The target is the bacterial protein MioC.

Target sequence: MIDILVGSQMGAAEYVAEQVAETLVQAGYEISLHLKPELDHLNPNNVWLVITSTYGAGDLPDNIQPFADQLAQDRRDLTTLSYAVITLGDSSYDTFCEAGRKLSHLLKEKGATSLLPALEIDAQQPALPEDTALAWLPQLIKQLA

Starting binder: SEKERRRERFLKRYYRKALELYFEAKREAANAKSREERRYYEEYAEFFGNTLVRVVKELAKYA

The two are predicted to dock like this:
């Protein structure tokens, strides 16, 4: 069971997440896609896949900011949780991928284990973001085996 | 192709949302109460404006 947590202000991260979810389902995984993530609706015994953009001055998208706030204030222990992060950003900005890095930091502080280094997708690169994410998925699947 | 049609539909939604956010940021900058707040919203407007430029270039491939 994989919980996919989406942070998307303009729809780009959501578009990537839809295709990631479809591919994981085709690979035989049970997926729960969270377009408005809430800490109490997530299962820490599942793997969490965070897919989020950074926009403006390094802010989290509005739809995932409440989750980040809940996580920061919650005292629960997430030592059983394994997670991975895909973050979308633009390397022409000094706030490149800060939203995903903030979430990774919070999860690590709560004791969760990162399965892979975060995938940082750069709008400056010529490859389509969804193609970059789909090319990376086999590495995640290997960690889930 | 189906992949190209799917991406074109996404790009049109992305454009509309980025345009909405661009004008919202411009309005917030105009109504800002401090220099710091004004600069904050001007940075957002620039970010969304750059997004719009990129999306228009991609959409041109489907013209």
């Amino acid at each position: 069971m994989i919980d996919i947590l989406v942070g998307s202000q303009m729809g780009a991260a959501e578009y990537v997440a839809e295709q990631v979810a479809e591919t994981l389902v085709q690979a035989g995984y049970e997926i729960s896609l969270h377009l408005k993530p809430e800490l109490d609706h997530l299962n820490p015994n599942n793997v969490w896949l965070v897919i989020t953009s950074t926009y403006g001055a390094g802010d989290l998208p509005d739809n995932i900011q409440p989750f980040a706030d809940q996580l920061a204030q919650d005292r629960r222990d997430l030592t059983t949780l394994s997670y991975a992060v895909i973050t979308l950003g633009d390397s022409s900005y000094d706030t490149f991928c800060e939203a995903g890095r903030k979430l990774s930091h919070l999860l690590k502080e709560k004791g969760a284990t990162s399965l892979l280094p975060a995938l940082e997708i750069d709008a400056q690169q010529p490859a389509l973001p969804e193609d970059t994410a789909l090319a990376w998925l086999p590495q995640l699947i290997k960690q889930l085996a | 192709s189906e992949k190209e049609r799917r991406r074109e539909r996404f790009l049109k939604r992305y454009y509309r949302k980025a345009l909405e956010l661009y004008f919202e940021a411009k309005r917030e900058a105009a109504n800002a109460k401090s220099r710091e707040e004004r600069r904050y919203y001007e940075e957002y407007a620039e970010f969304f404006g750059n997004t719009l430029v990129r999306v228009v270039k991609e959409l041109a491939k489907y013209a």

All structures and binding outcomes here are computed predictions, and none has been measured.

The first round tries Y14F in the binder's first helix, where Tyr14 rests against the target's Met10 and Ala12. The mutation probably makes no difference to binding. Phenylalanine keeps the same contacts, suggesting that the hydroxyl adds little. The starting design remains the incumbent, the best so far.

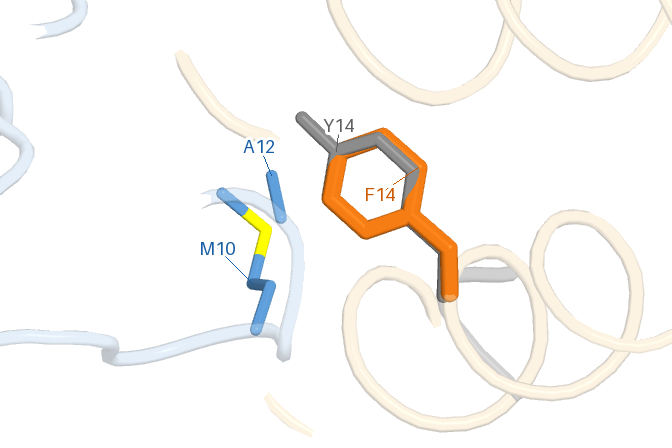
Y14F beside the target's Met10 and Ala12, with the old side chain gray, the new one orange and target residues blue. Only one of the repeated predictions is pictured each time, with dashes for its possible hydrogen bonds; the discussion ignores those that don't recur across predictions.

R6K alters an arginine in the same helix that lies against the target's Tyr15 and Gln19 and forms salt bridges with Glu18 and Glu22. Swapped into the incumbent, it is predicted to impair binding and is dropped. Lysine retains only Tyr15 and Glu22, perhaps because its compact amine cannot span neighboring acids as arginine's broad guanidinium can.

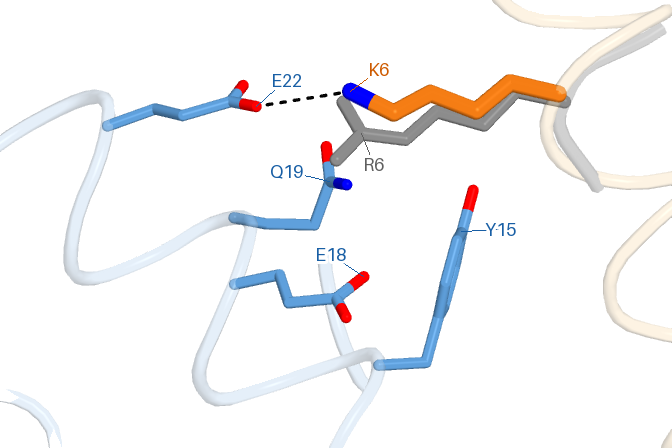
R6K with the target's Tyr15, Glu18, Gln19 and Glu22.

K17D reverses the charge of a first-helix residue that touches the target's Met10. Owing to this mutation, the modelled complex weakens, so lysine stays. Aspartate still reaches Met10, but its negative charge may be unwelcome on this acidic target.

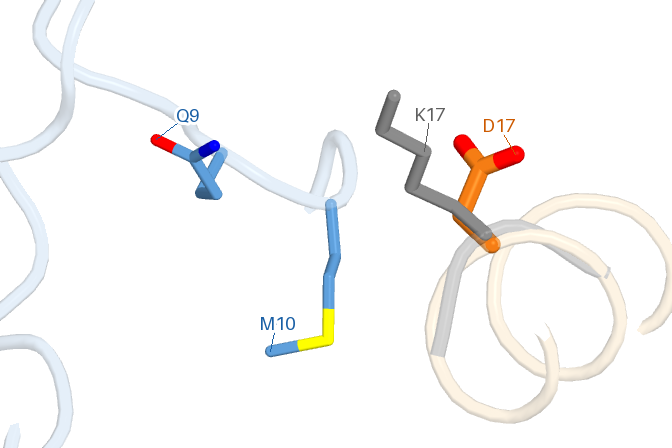
K17D near the target's Gln9 and Met10.

R7Q replaces a first-helix arginine that leans on the target's Leu128 and pairs with Glu130. The computed call is strongly unfavorable, and the mutation is discarded. No reliable bound arrangement emerges, plausibly because neutral glutamine cannot supply the salt bridge.

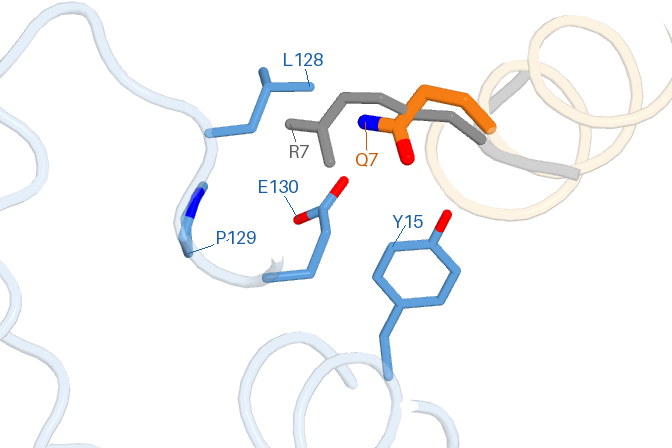
R7Q overlaid on the incumbent's pose, with the target's Tyr15, Leu128, Pro129 and Glu130.

K17Y puts an aromatic ring where lysine meets the target's Met10. After this mutation, the binder likely binds far more loosely, and the incumbent stands. The model finds no convincing placement for the binder, so crowding of the Met10 loop is only a possible explanation.

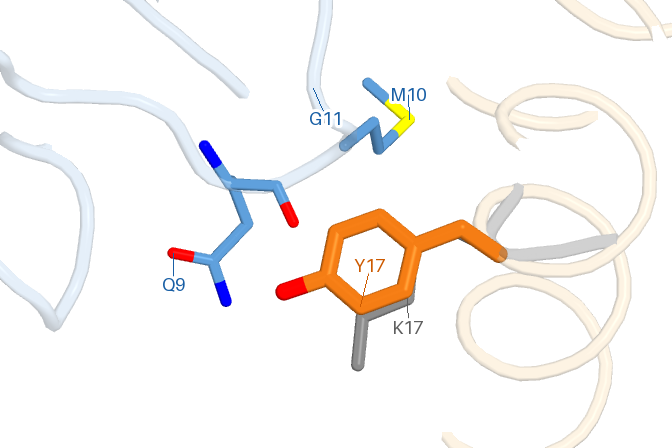
K17Y overlaid on the incumbent's pose, with the target's Gln9, Met10 and Gly11.

R7I returns to the arginine that contacts the target's Leu128 and Glu130. The predicted outlook is sharply negative, again with no trustworthy complex, and Arg7 stays. Neither a polar nor a hydrophobic substitute serves, which suggests that the site needs arginine's reach and positive charge.

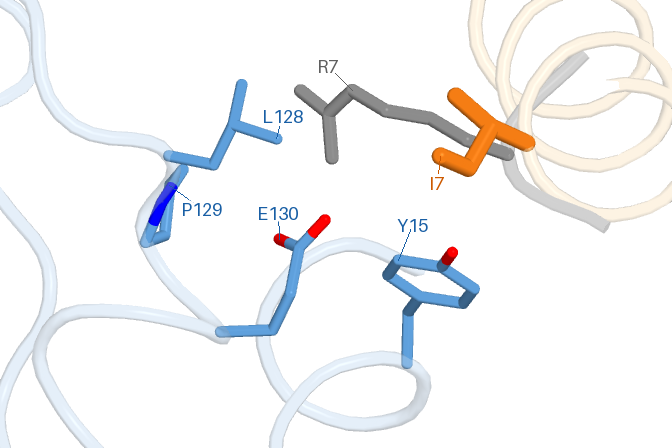
R7I overlaid on the incumbent's pose, with the target's Tyr15, Leu128, Pro129 and Glu130.

E46V moves to the second helix, where Glu46 only grazes the target's Tyr93. It probably leaves binding unchanged and is not adopted. Valine is just as peripheral, which may be why losing the charge matters so little.

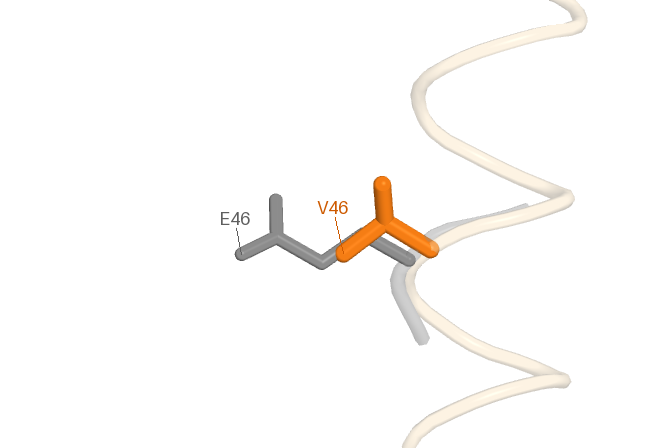
E46V, with no target residue close enough to draw.

F10Y adds a hydroxyl to a first-helix ring that sits against the target's Ala12 and Tyr15. Introduced into the incumbent, it is expected to impair binding, so Phe10 stays. Tyrosine keeps both neighbors, and the contacts do not explain the loss. Burying a polar group in a snug site may be costly.

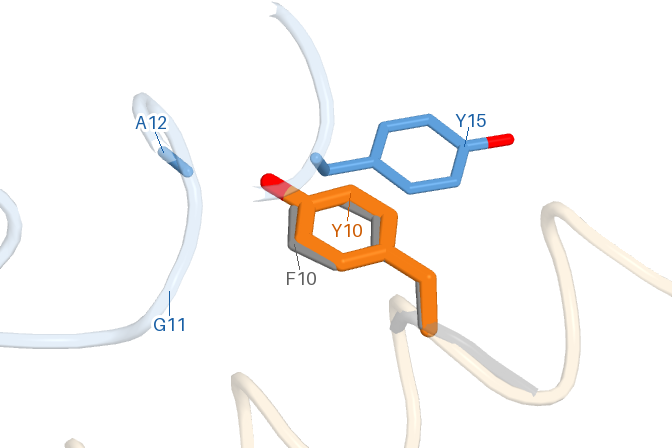
F10Y with the target's Gly11, Ala12 and Tyr15.

N50P replaces a second-helix asparagine that hydrogen-bonds to the target's Tyr93. With this mutation, the predicted complex weakens, and the incumbent holds. Proline hardly reaches Tyr93, and the binder's Tyr44 loses its hydrogen bond to the backbone of the target's Tyr55. Proline lacks a backbone NH, so helix distortion may compound the loss of asparagine's amide.

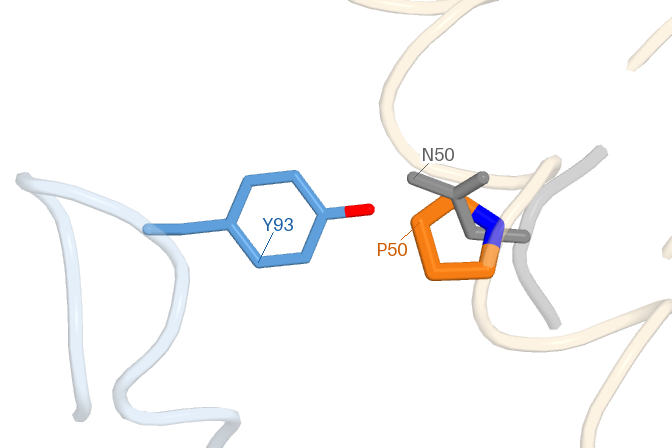
N50P beside the target's Tyr93.

L21V shortens a first-helix side chain that nestles against the target's Met10. The computed verdict is unfavorable, and leucine is retained. Valine still touches Met10, but the binder's Tyr44 again loses its bond to the target's Tyr55 backbone. A shorter, beta-branched residue may fill the space less well and is generally less suited to a helix.

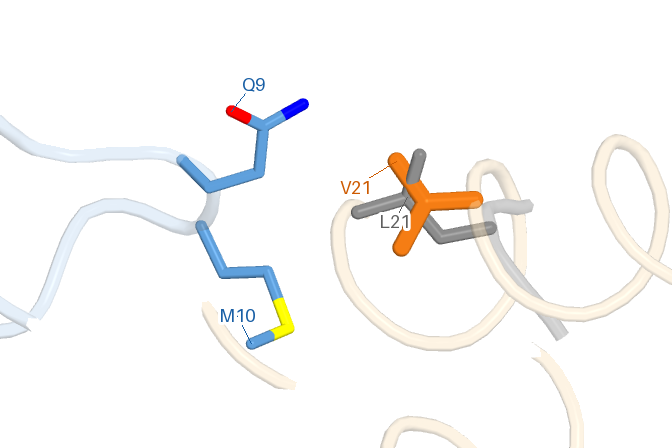
L21V near the target's Gln9 and Met10.

K17A trims the lysine beside the target's Met10 to a methyl group. Afterward, the binder likely binds as before, and the incumbent is unchanged. Alanine still contacts Met10. Lysine's charge therefore looks dispensable, and the earlier losses here probably reflect what aspartate and tyrosine introduce: negative charge and bulk.

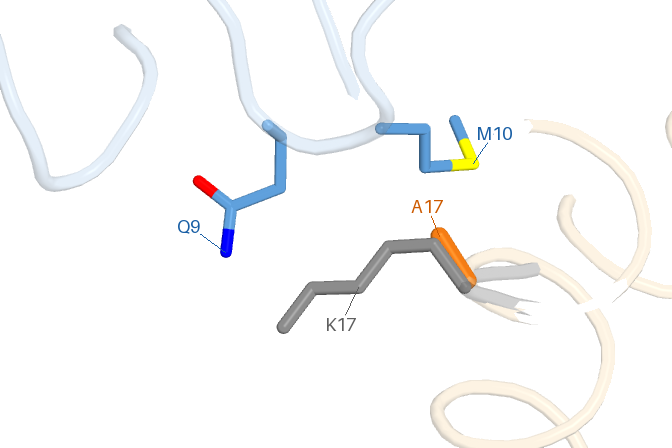
K17A near the target's Gln9 and Met10.

E46D shortens the glutamate that skims the target's Tyr93. The predicted outlook is neutral, and Glu46 stays. Aspartate makes the same marginal contact, reinforcing the impression of a tolerant position at the rim.

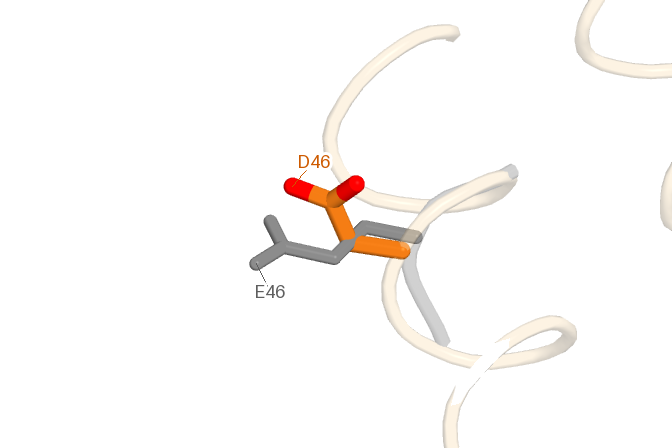
E46D, with no target residue near enough to show.

F10I exchanges the ring lying against the target's Ala12 and Tyr15 for a branched aliphatic chain. It probably impairs binding severely and is set aside. No dependable bound structure results. Together with F10Y, this suggests that the site wants a flat, wholly nonpolar ring.

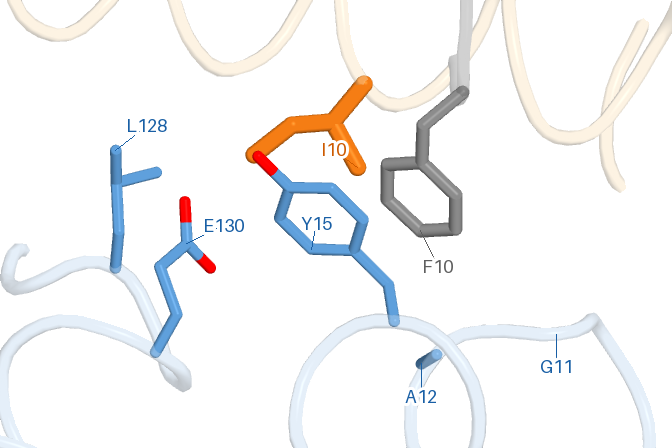
F10I overlaid on the incumbent's pose, with the target's Gly11, Ala12, Tyr15, Leu128 and Glu130.

F48N replaces a second-helix phenylalanine that presses on the target's Met10 and Tyr55. Swapped into the incumbent, it is predicted to boost binding, and this variant takes over. Asparagine gives up Met10 but hydrogen-bonds to Tyr55. Elsewhere, the binder's Leu21 now touches Tyr55, and its Arg7 gains a backbone hydrogen bond with the target's Tyr15. A small amide may let the helices settle better while giving Tyr55 a polar partner.

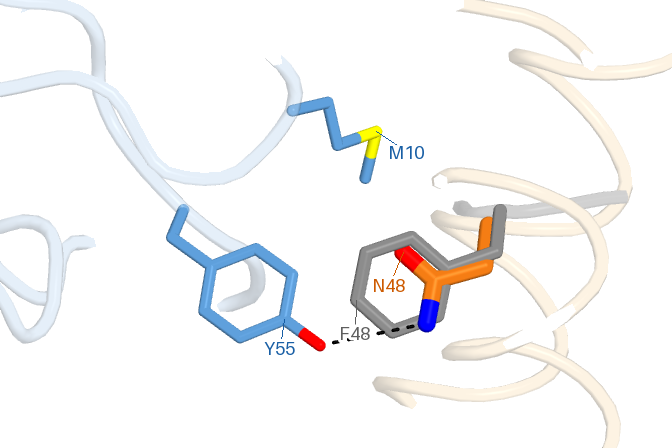
F48N with the target's Met10 and Tyr55.

Y40Q is made on the new incumbent. Tyr40, in the second helix, hydrogen-bonds to the target's Asp59 in the starting design but now only brushes it. Owing to this mutation, the modelled complex strengthens, and F48N/Y40Q becomes the incumbent. Glutamine also makes little contact with Asp59. The binder's Asn48 gains packing against the target's Tyr55, while Leu21 loses its contact there and Tyr44 loses its bond to the Tyr55 backbone. These mixed shifts do not clearly explain the gain, but they suggest that the backbone bond is not essential.

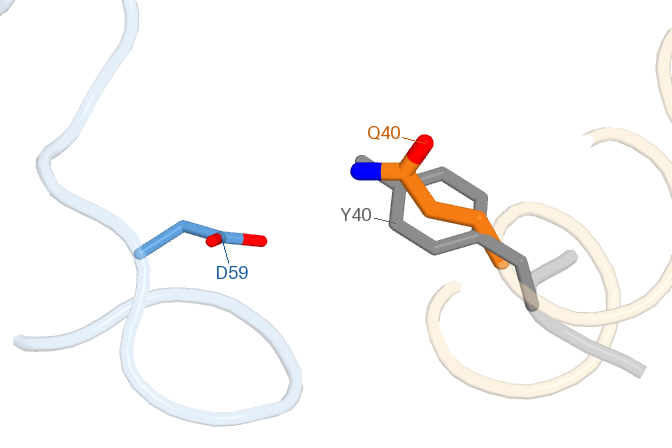
Y40Q near the target's Asp59.

R9A removes a first-helix arginine that has no consistent contact with the target. The computed call is neutral, so the incumbent carries on. Alanine likewise stays clear of the interface. The binder's Asn48 stops packing against the target's Tyr55 at no apparent cost, hinting that this packing is secondary.

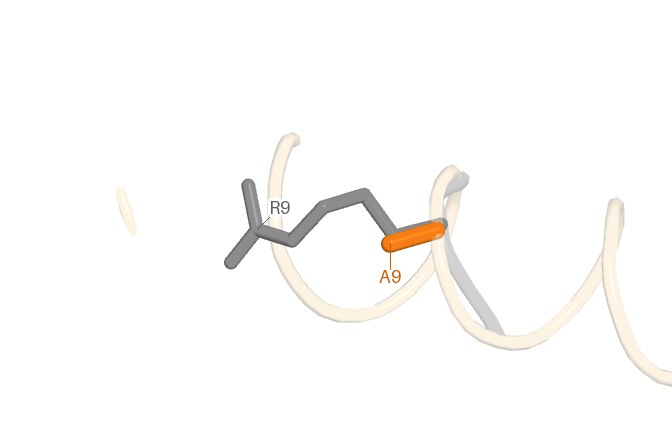
R9A, with no target residue in range to draw.

N48H changes the asparagine that both hydrogen-bonds to and rests against the target's Tyr55. After this mutation, the binder likely binds much more loosely, and Asn48 is kept. Histidine touches Met10 and Tyr55, as phenylalanine did, but makes no hydrogen bond. The binder's Arg54 regains a salt bridge it had with the target's Asp90 in the starting design, which evidently does not compensate. Both rings fare worse than asparagine, pointing to the value of its small size and its bond to Tyr55.

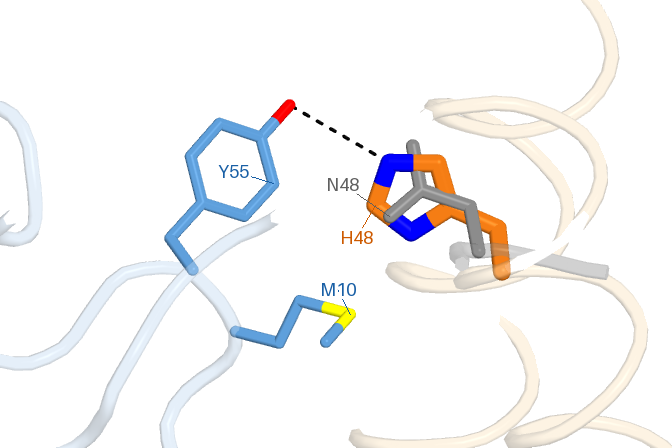
N48H with the target's Met10 and Tyr55.

The best design overall carries F48N/Y40Q. It is predicted to bind far better than the starting binder, with a confidently modelled interface.

Final binder: SEKERRRERFLKRYYRKALELYFEAKREAANAKSREERRQYEEYAEFNGNTLVRVVKELAKYA

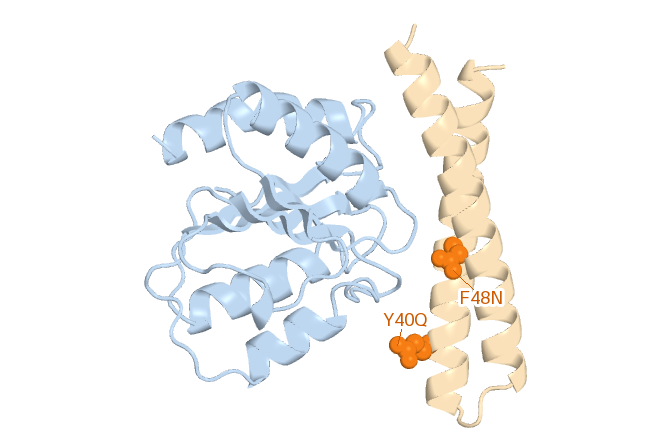
The whole final complex, with the target pale blue, the binder pale orange and the mutated side chains Gln40 and Asn48 as orange spheres.

The predictions favor a first helix that combines long cationic side chains with nonpolar packing. Arg6 engages the target's Glu18 and Glu22, and Arg7 its Leu128 and Glu130. Phe10 suits the surface formed by the target's Ala12 and Tyr15. Around the target's Met10, binder position 14 accepts phenylalanine or tyrosine, 17 accepts lysine or alanine, and 21 prefers leucine to valine.

On the second helix, they favor polar amides: Asn48 bonded to the target's Tyr55, Asn50 bonded to its Tyr93, and Gln40 at the edge near Asp59. The binder's Lys3, Tyr44, Phe47, Thr51 and Arg54 also contact the target, but their preferences are untested. Positions 9 and 46 appear tolerant.

The predictions argue against lysine at binder position 6, neutral residues at 7, a hydroxyl or loss of the ring at 10, acid or bulk at 17, an aromatic ring at 48 and proline at 50.